Mutating a minibinder against ZapA

The target is cell division protein ZapA from Falseniella ignava, possibly a single domain of it: MHKRFRTTINGKDYVITGEKSAQHMDVVIDLLKTQLEQLHHIDPTLDTTDRCILMAINAISDSLSRENRIKQLEEEIQAIKSQNGMNFK

The starting minibinder is: MSELRKKLKELFEENGIDFDSFVSAVENVSSTGDSERALAELSSENGNDTTKKALIVLGLAVYLFMRQGDEEQAELFFILLQMVLEDS

Computed backbone of the complex, before any changes:
């Protein structure tokens, strides 16, 4: 089930769709805006494009770390199953 | 989520980047784990302007969140991508 959420970023309106609650989306959108502001305070010479690129790089790094963690956990589960004599064909 | 994938593809191709080549590169990089180098190579192959670089990096974030089933994060990074393209 998809819900529609409206927000304003840099004076422009956007519509976001998703399955989460309005309260959840408010938190996520506020976090996004906070991260953009934090990058500006760290380096005021960064324009909007640079800040968005840095946010994307961080998100990509986090996504890849999660995938590696999932792979590690899957390997651990497989090892436990083999140790317990379960068939994992 | 197929709607967002279609929008992303259209945006890539409107800006001169073959989306299928992008997806193939991303899937290859995910198996090797060197995404930053692959992103740099994709940017070089499609030109060196800042707009195309932003499209590839932000588009990668959108794509990865879609692949993980995180529709909300994918939509948010798509908004960032639209914002960047409108500022350029």
């Amino acid at each position: 089930m998809h819900k529609r959420f409206r927000t304003t970023i840099n004076g422009k309106d956007y519509v976001i769709t998703g399955e989460k609650s309005a309260q959840h989306m408010d938190v996520v959108i506020d976090l996004l805006k906070t991260q953009l502001e934090q990058l500006h305070h760290i380096d005021p010479t960064l324009d909007t494009t640079d800040r968005c690129i840095l946010m994307a790089i961080n998100a990509i790094s986090d996504s890849l770390s999660r995938e590696n963690r999932i792979k590690q956990l899957e390997e651990e589960i497989q090892a436990i199953k083999s140790q317990n004599g379960m068939n994992f064909k | 989520m197929s709607e967002l994938r279609k929008k992303l593809k259209e945006l890539f191709e409107e800006n001169g980047i073959d989306f299928d080549s992008f997806v193939s590169a991303v899937e290859n990089v995910s198996s090797t784990g060197d995404s930053e180098r692959a992103l740099a190579e994709l940017s070089s192959e499609n030109g060196n302007d800042t707009t195309k670089k932003a499209l590839i990096v932000l588009g990668l974030a959108v794509y990865l969140f879609m692949r993980q089933g995180d529709e909300e994060q994918a939509e948010l990074f798509f908004i960032l991508l639209q914002m960047v393209l409108e500022d350029s």

All structures and binding effects here are computed, and would need experiments to confirm them.

Step 1 makes Q68→D and E75→Y in the binder. Q68 hydrogen bonds to target S63 and R66, while E75 lies against target I16 and hydrogen bonds to T17. Predicted binding is unchanged, and the starting design remains the current lead. D68 only grazes target S63, and Y75 rests on I16 and T17, suggesting that the original hydrogen bonds are replaceable.

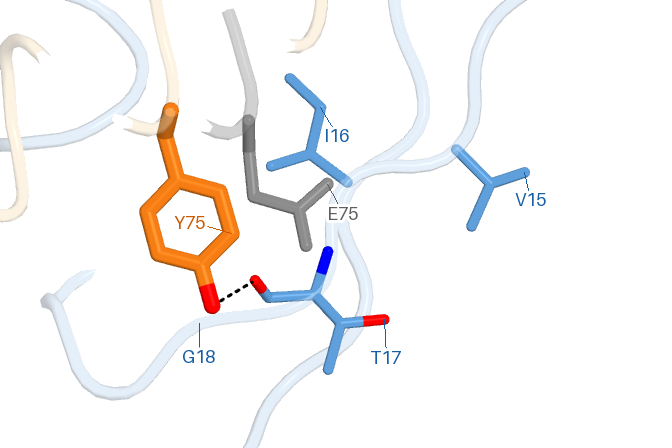
E75→Y beside target V15, I16, T17 and G18, with the old side chain gray, the new one orange and target residues blue. Only one of the repeated predictions is pictured each time, with dashes for its possible hydrogen bonds; a bond that most other predictions lack is treated as absent in the text.

Step 2 pairs E72→R with F77→L. E72 contacts target G18, K20 and M25 and hydrogen bonds to the backbone of E19 and K20; F77 covers target M55, A56 and A59. The variant comes out behind in the prediction and is dropped. The model cannot place it reliably. Arginine near target K20 may be repelled, or leucine may cover less of the nonpolar patch.

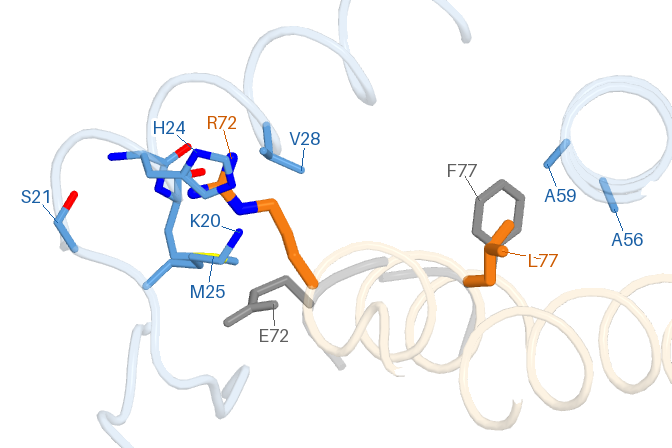
E72→R and F77→L laid onto the earlier pose, near target K20, M25, A56 and A59.

Step 3 combines L39→K, L60→F and A61→V. L39 brushes target I60, L60 leans on it, and A61 meets both A56 and I60. The set is predicted to be tolerated, without displacing the current lead. K39 reaches target I57, F60 stays on I60, and V61 adds A59. There seems to be room for slightly larger side chains along this target helix.

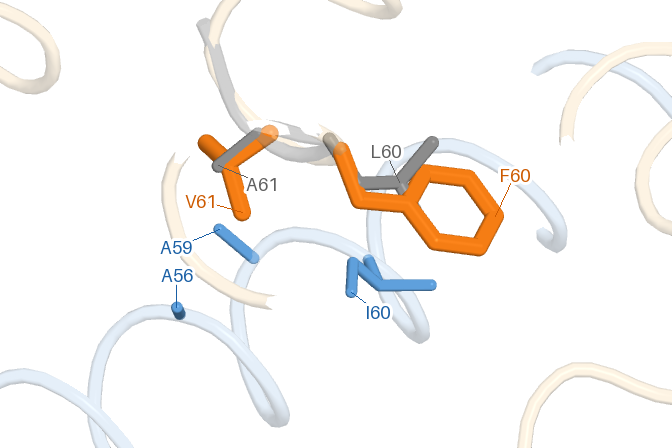
A61→V and L60→F with target A56, A59 and I60.

Step 4 tries E75→T and M83→W. E75 touches target I16 and T17, and M83 sits among target I9, N10 and T48. By the model, binding is about as likely as before, so neither is kept. T75 retains only target I16, while W83 trades I9 for L36 and C52. Elsewhere, binder A61 loses target A56 and Q68 loses hydrogen bonds, which may offset the larger ring's reach.

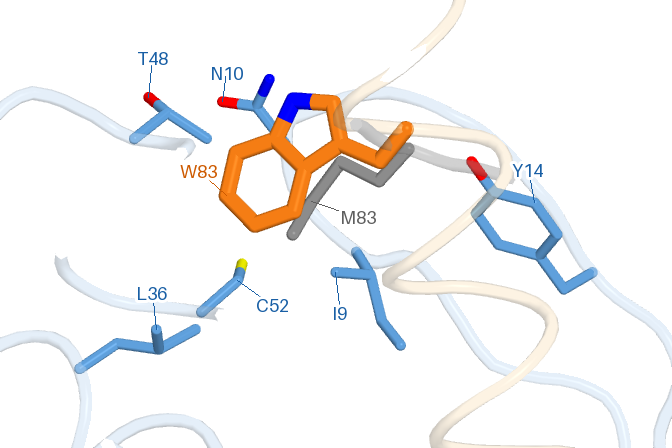
M83→W among target I9, N10, L36, T48 and C52.

Step 5 is K53→L, at a binder position with no lasting target contact. Predicted binding holds level, and the current lead stands. Leucine also stays clear of the target, so its nonpolar surface presumably has nothing to bury against.

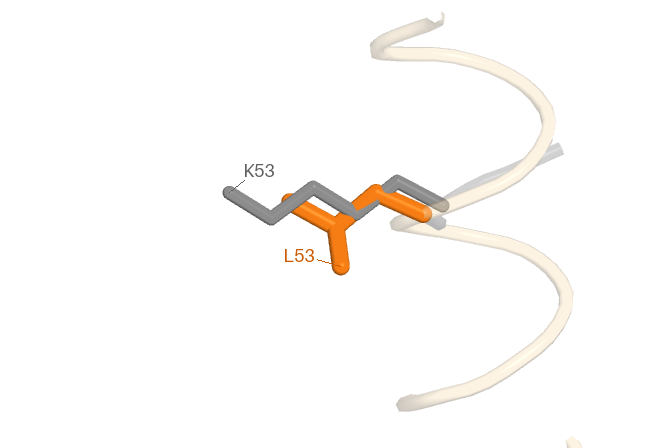
K53→L, with no target residue close enough to draw.

Step 6 introduces F65→I and F77→R. Both phenylalanines touch target A59, and F77 also covers M55 and A56. The pair is predicted to be severely damaging and is discarded. No dependable complex emerges. Burying arginine's charge against methionine and alanines is a plausible cause, though losing the F65 ring may contribute.

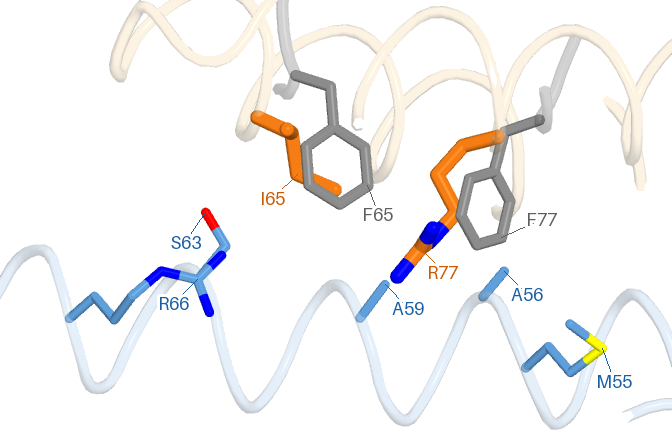
F77→R and F65→I near target M55, A56, A59, S63 and R66.

Step 7 makes E71→S. E71 hydrogen bonds to target H2 but also lies near the like-charged E19. The prediction shows no real difference, and the mutation is left out. S71 makes only faint contact with target K20. Relief from repulsion may balance the lost hydrogen bond.

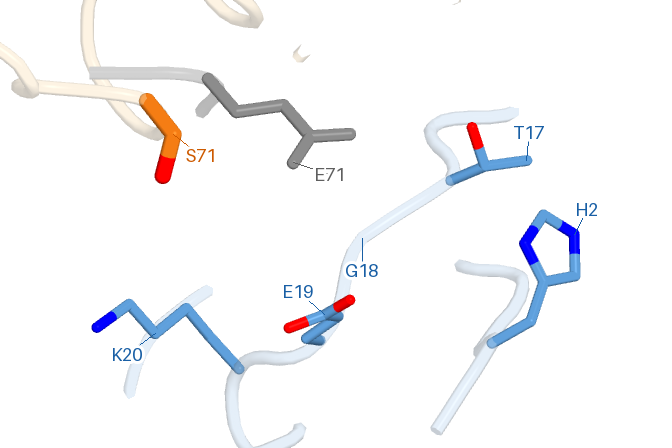
E71→S near target H2, E19 and K20.

Step 8 tests E75→H, replacing the glutamate that lies on target I16 and hydrogen bonds to T17. This is expected neither to help nor to hurt, and the current lead stays. H75 keeps both contacts and adds a hydrogen bond to the backbone of target V15. With tyrosine and threonine also tolerated, this position appears undemanding.

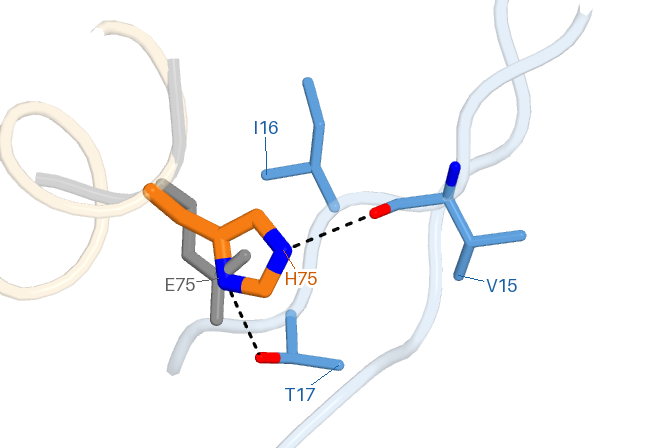
E75→H alongside target V15, I16 and T17.

Step 9 brings together L64→A, F77→Y and L80→M. L64 touches target I60 and S63, F77 covers target M55, A56 and A59, and L80 nestles among target L32, C52 and M55. Predicted binding is essentially unchanged, and none is adopted. A64 gives up most of its contact. Y77 keeps the patch and hydrogen bonds to the target M55 backbone, and M80 keeps leucine's partners. These two likely fit because they roughly preserve size and character.

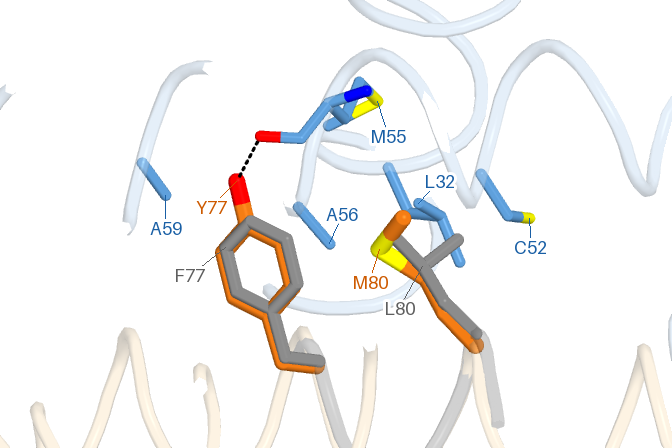
F77→Y and L80→M with target L32, C52, M55, A56 and A59, the old binder laid onto the new pose.

Step 10 makes A61→F, E75→Q and L80→Y. A61 faces target A56 and I60, E75 meets target I16 and T17, and L80 contacts target L32, C52 and M55. The variant is far less likely to bind, by the model, and is set aside. Its placement is too uncertain to read contacts from. Since position 75 accepts varied residues, crowding by a ring at 61 or 80 is the likelier cause.

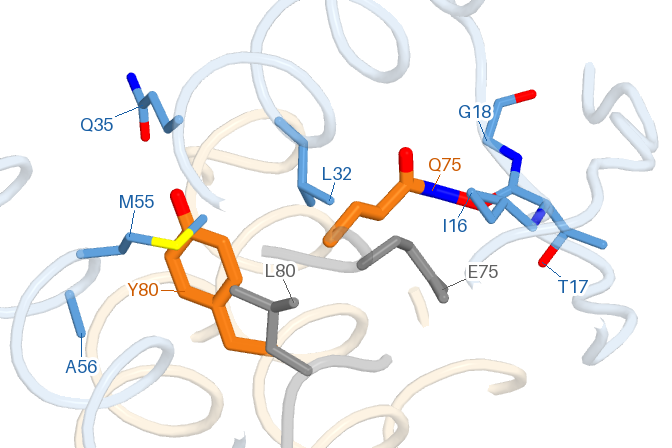
L80→Y and E75→Q near target I16, T17, L32, Q35 and M55.

Step 11 combines T50→K, V57→A and M83→I. T50 just reaches target T49, V57 skims target I53, A56, I57 and I60, and M83 touches target I9, N10 and T48. This design comes out far ahead in the prediction and becomes the current lead, carrying all three forward. K50 forms salt bridges with target D47 and D50 and rests against T49. A57 remains a light contact, I83 settles against target I9 and Y14, and binder I79 gains target M25 and L32. Charge pairing and a better nonpolar fit are both plausible reasons, but no mutation can be credited alone.

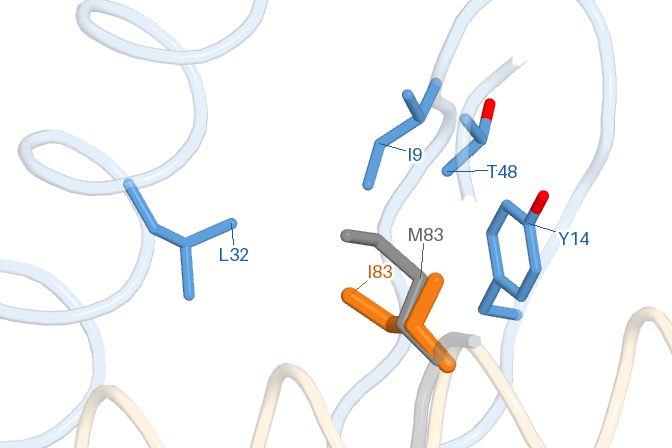
M83→I with target I9, Y14, L32 and T48, the old binder laid onto the new pose.

Step 12 tries L58→R, E75→S and L76→F. In the current lead, L58 lies against target C52 and A56, E75 hydrogen bonds to target H24, and L76 contacts target V28, L31 and L32. Predicted binding is sharply reduced, so the set is rejected. The model finds no convincing arrangement. Arginine may bring charge into a nonpolar site, and phenylalanine may overfill the space that leucine occupies.

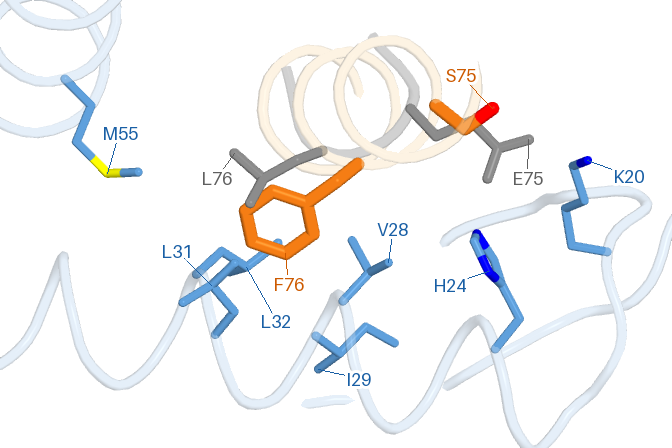
L76→F and E75→S laid onto the earlier pose, near target H24, V28, L31 and L32.

Step 13 makes L64→R, E71→D and F77→W. L64 touches target I60, E71 now forms a salt bridge with target K20, and F77 covers target M55, A56 and A59. Together they are expected to hurt badly, and the current lead is retained. R64 gains a salt bridge with target E67, D71 loses the one with K20, and W77 keeps the same partners. The binder shifts, pulling its L58 off target A56 and its F65 off target A59. Tryptophan's bulk may be prying the helices apart, though the other mutations could share responsibility.

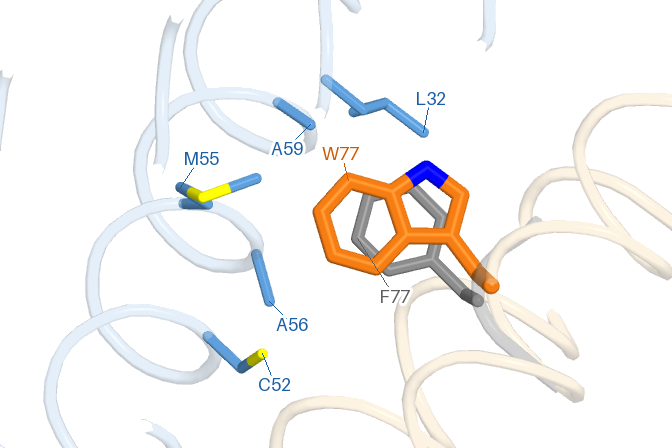
F77→W with target M55, A56 and A59, the old binder laid onto the new pose.

Step 14 pairs K7→R with I79→V. K7 hydrogen bonds to target H2 and forms a salt bridge with E19; I79 contacts target I16, M25, V28 and L32. Predicted binding is improved, and both mutations enter the current lead. R7 rests against target H2 and hydrogen bonds to the side chain and backbone of T17. V79 keeps target I16 and L32, and binder Q68 regains hydrogen bonds to target S63 and R66. Arginine's forked tip may suit the exposed strand edge, but its effect cannot be separated from valine's.

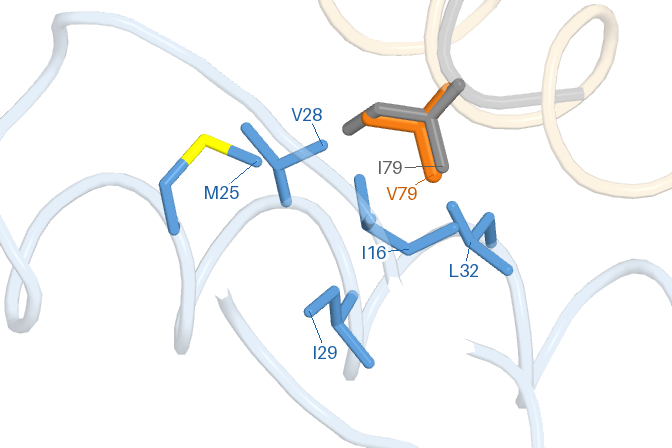
I79→V among target I16, M25, V28 and L32.

Step 15 tests L64→Y and E86→D. Binder L64 touches target I60, S63 and L64, while E86 lies along target Y14 and V15, with hydrogen bonds involving K12 and V15. The pair is predicted to be damaging and is not kept. Y64 adds a hydrogen bond to target S63, but D86 retains only Y14, and binder R67 loses its salt bridge to target E67. Aspartate may be too short to reach along the strand, or tyrosine may disturb its neighbors.

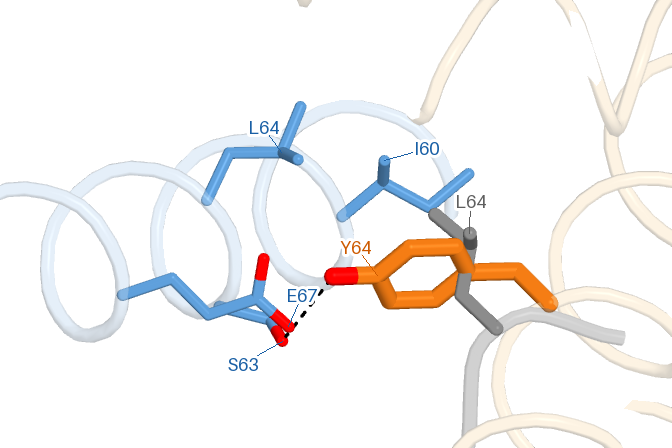
L64→Y beside target I60, S63, L64 and E67.

Step 16 makes L60→F alone, where leucine leans on target I60. The mutation is predicted to be advantageous and joins the current lead. F60 has the same partner, and binder Q68 again loses hydrogen bonds, so the contacts do not explain the gain. The ring may cover target I60 more fully. It brought no net gain in step 3, so its value may depend on the surrounding sequence.

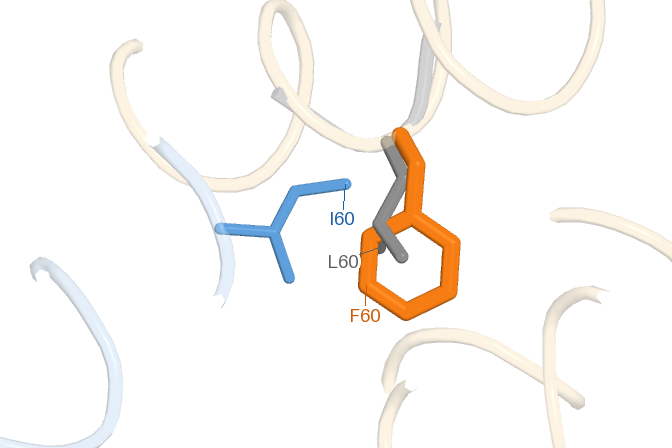
L60→F against target I60.

The best design carries K7→R, T50→K, V57→A, L60→F, I79→V and M83→I, and comes out far ahead of the start in the prediction: MSELRKRLKELFEENGIDFDSFVSAVENVSSTGDSERALAELSSENGNDKTKKALIALGFAVYLFMRQGDEEQAELFFVLLQIVLEDS

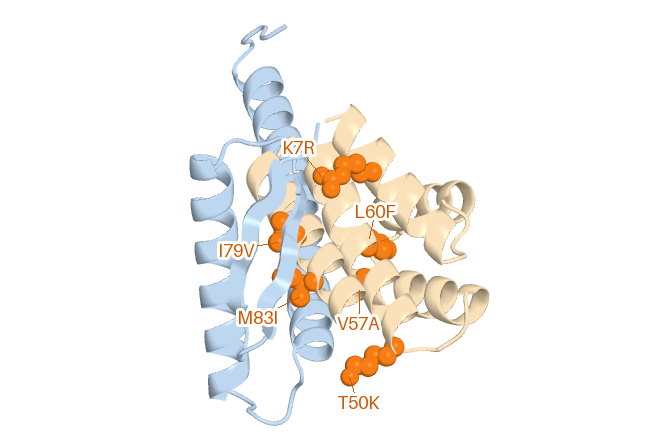
The final complex, with the target pale blue, the binder pale orange and the mutated side chains as orange spheres.

The predictions favor a nonpolar core with closely matched side chains. Binder L58, A61, F65 and F77 cover the target helix around C52, M55, A56, A59 and I60, with F60 also on I60. Binder L76 and L80 meet target V28, L31, L32 and M55, while the branched V79 and I83 suit the strand residues I9, Y14 and I16. Position 77 accepts phenylalanine or tyrosine, 80 leucine or methionine, and 61 alanine or valine.

Around that core, the model favors polar residues that reach a partner: binder K50 for target D47 and D50, R7 for target T17, R67 for target E67, and E86 along target Y14 and V15. Positions 53, 71 and 75 appear permissive, and the hydrogen bonds of Q68 seem dispensable. The predictions argue against arginine at 58 or 77 and larger rings at 61, 76, 77 or 80, although each was tried only alongside other mutations.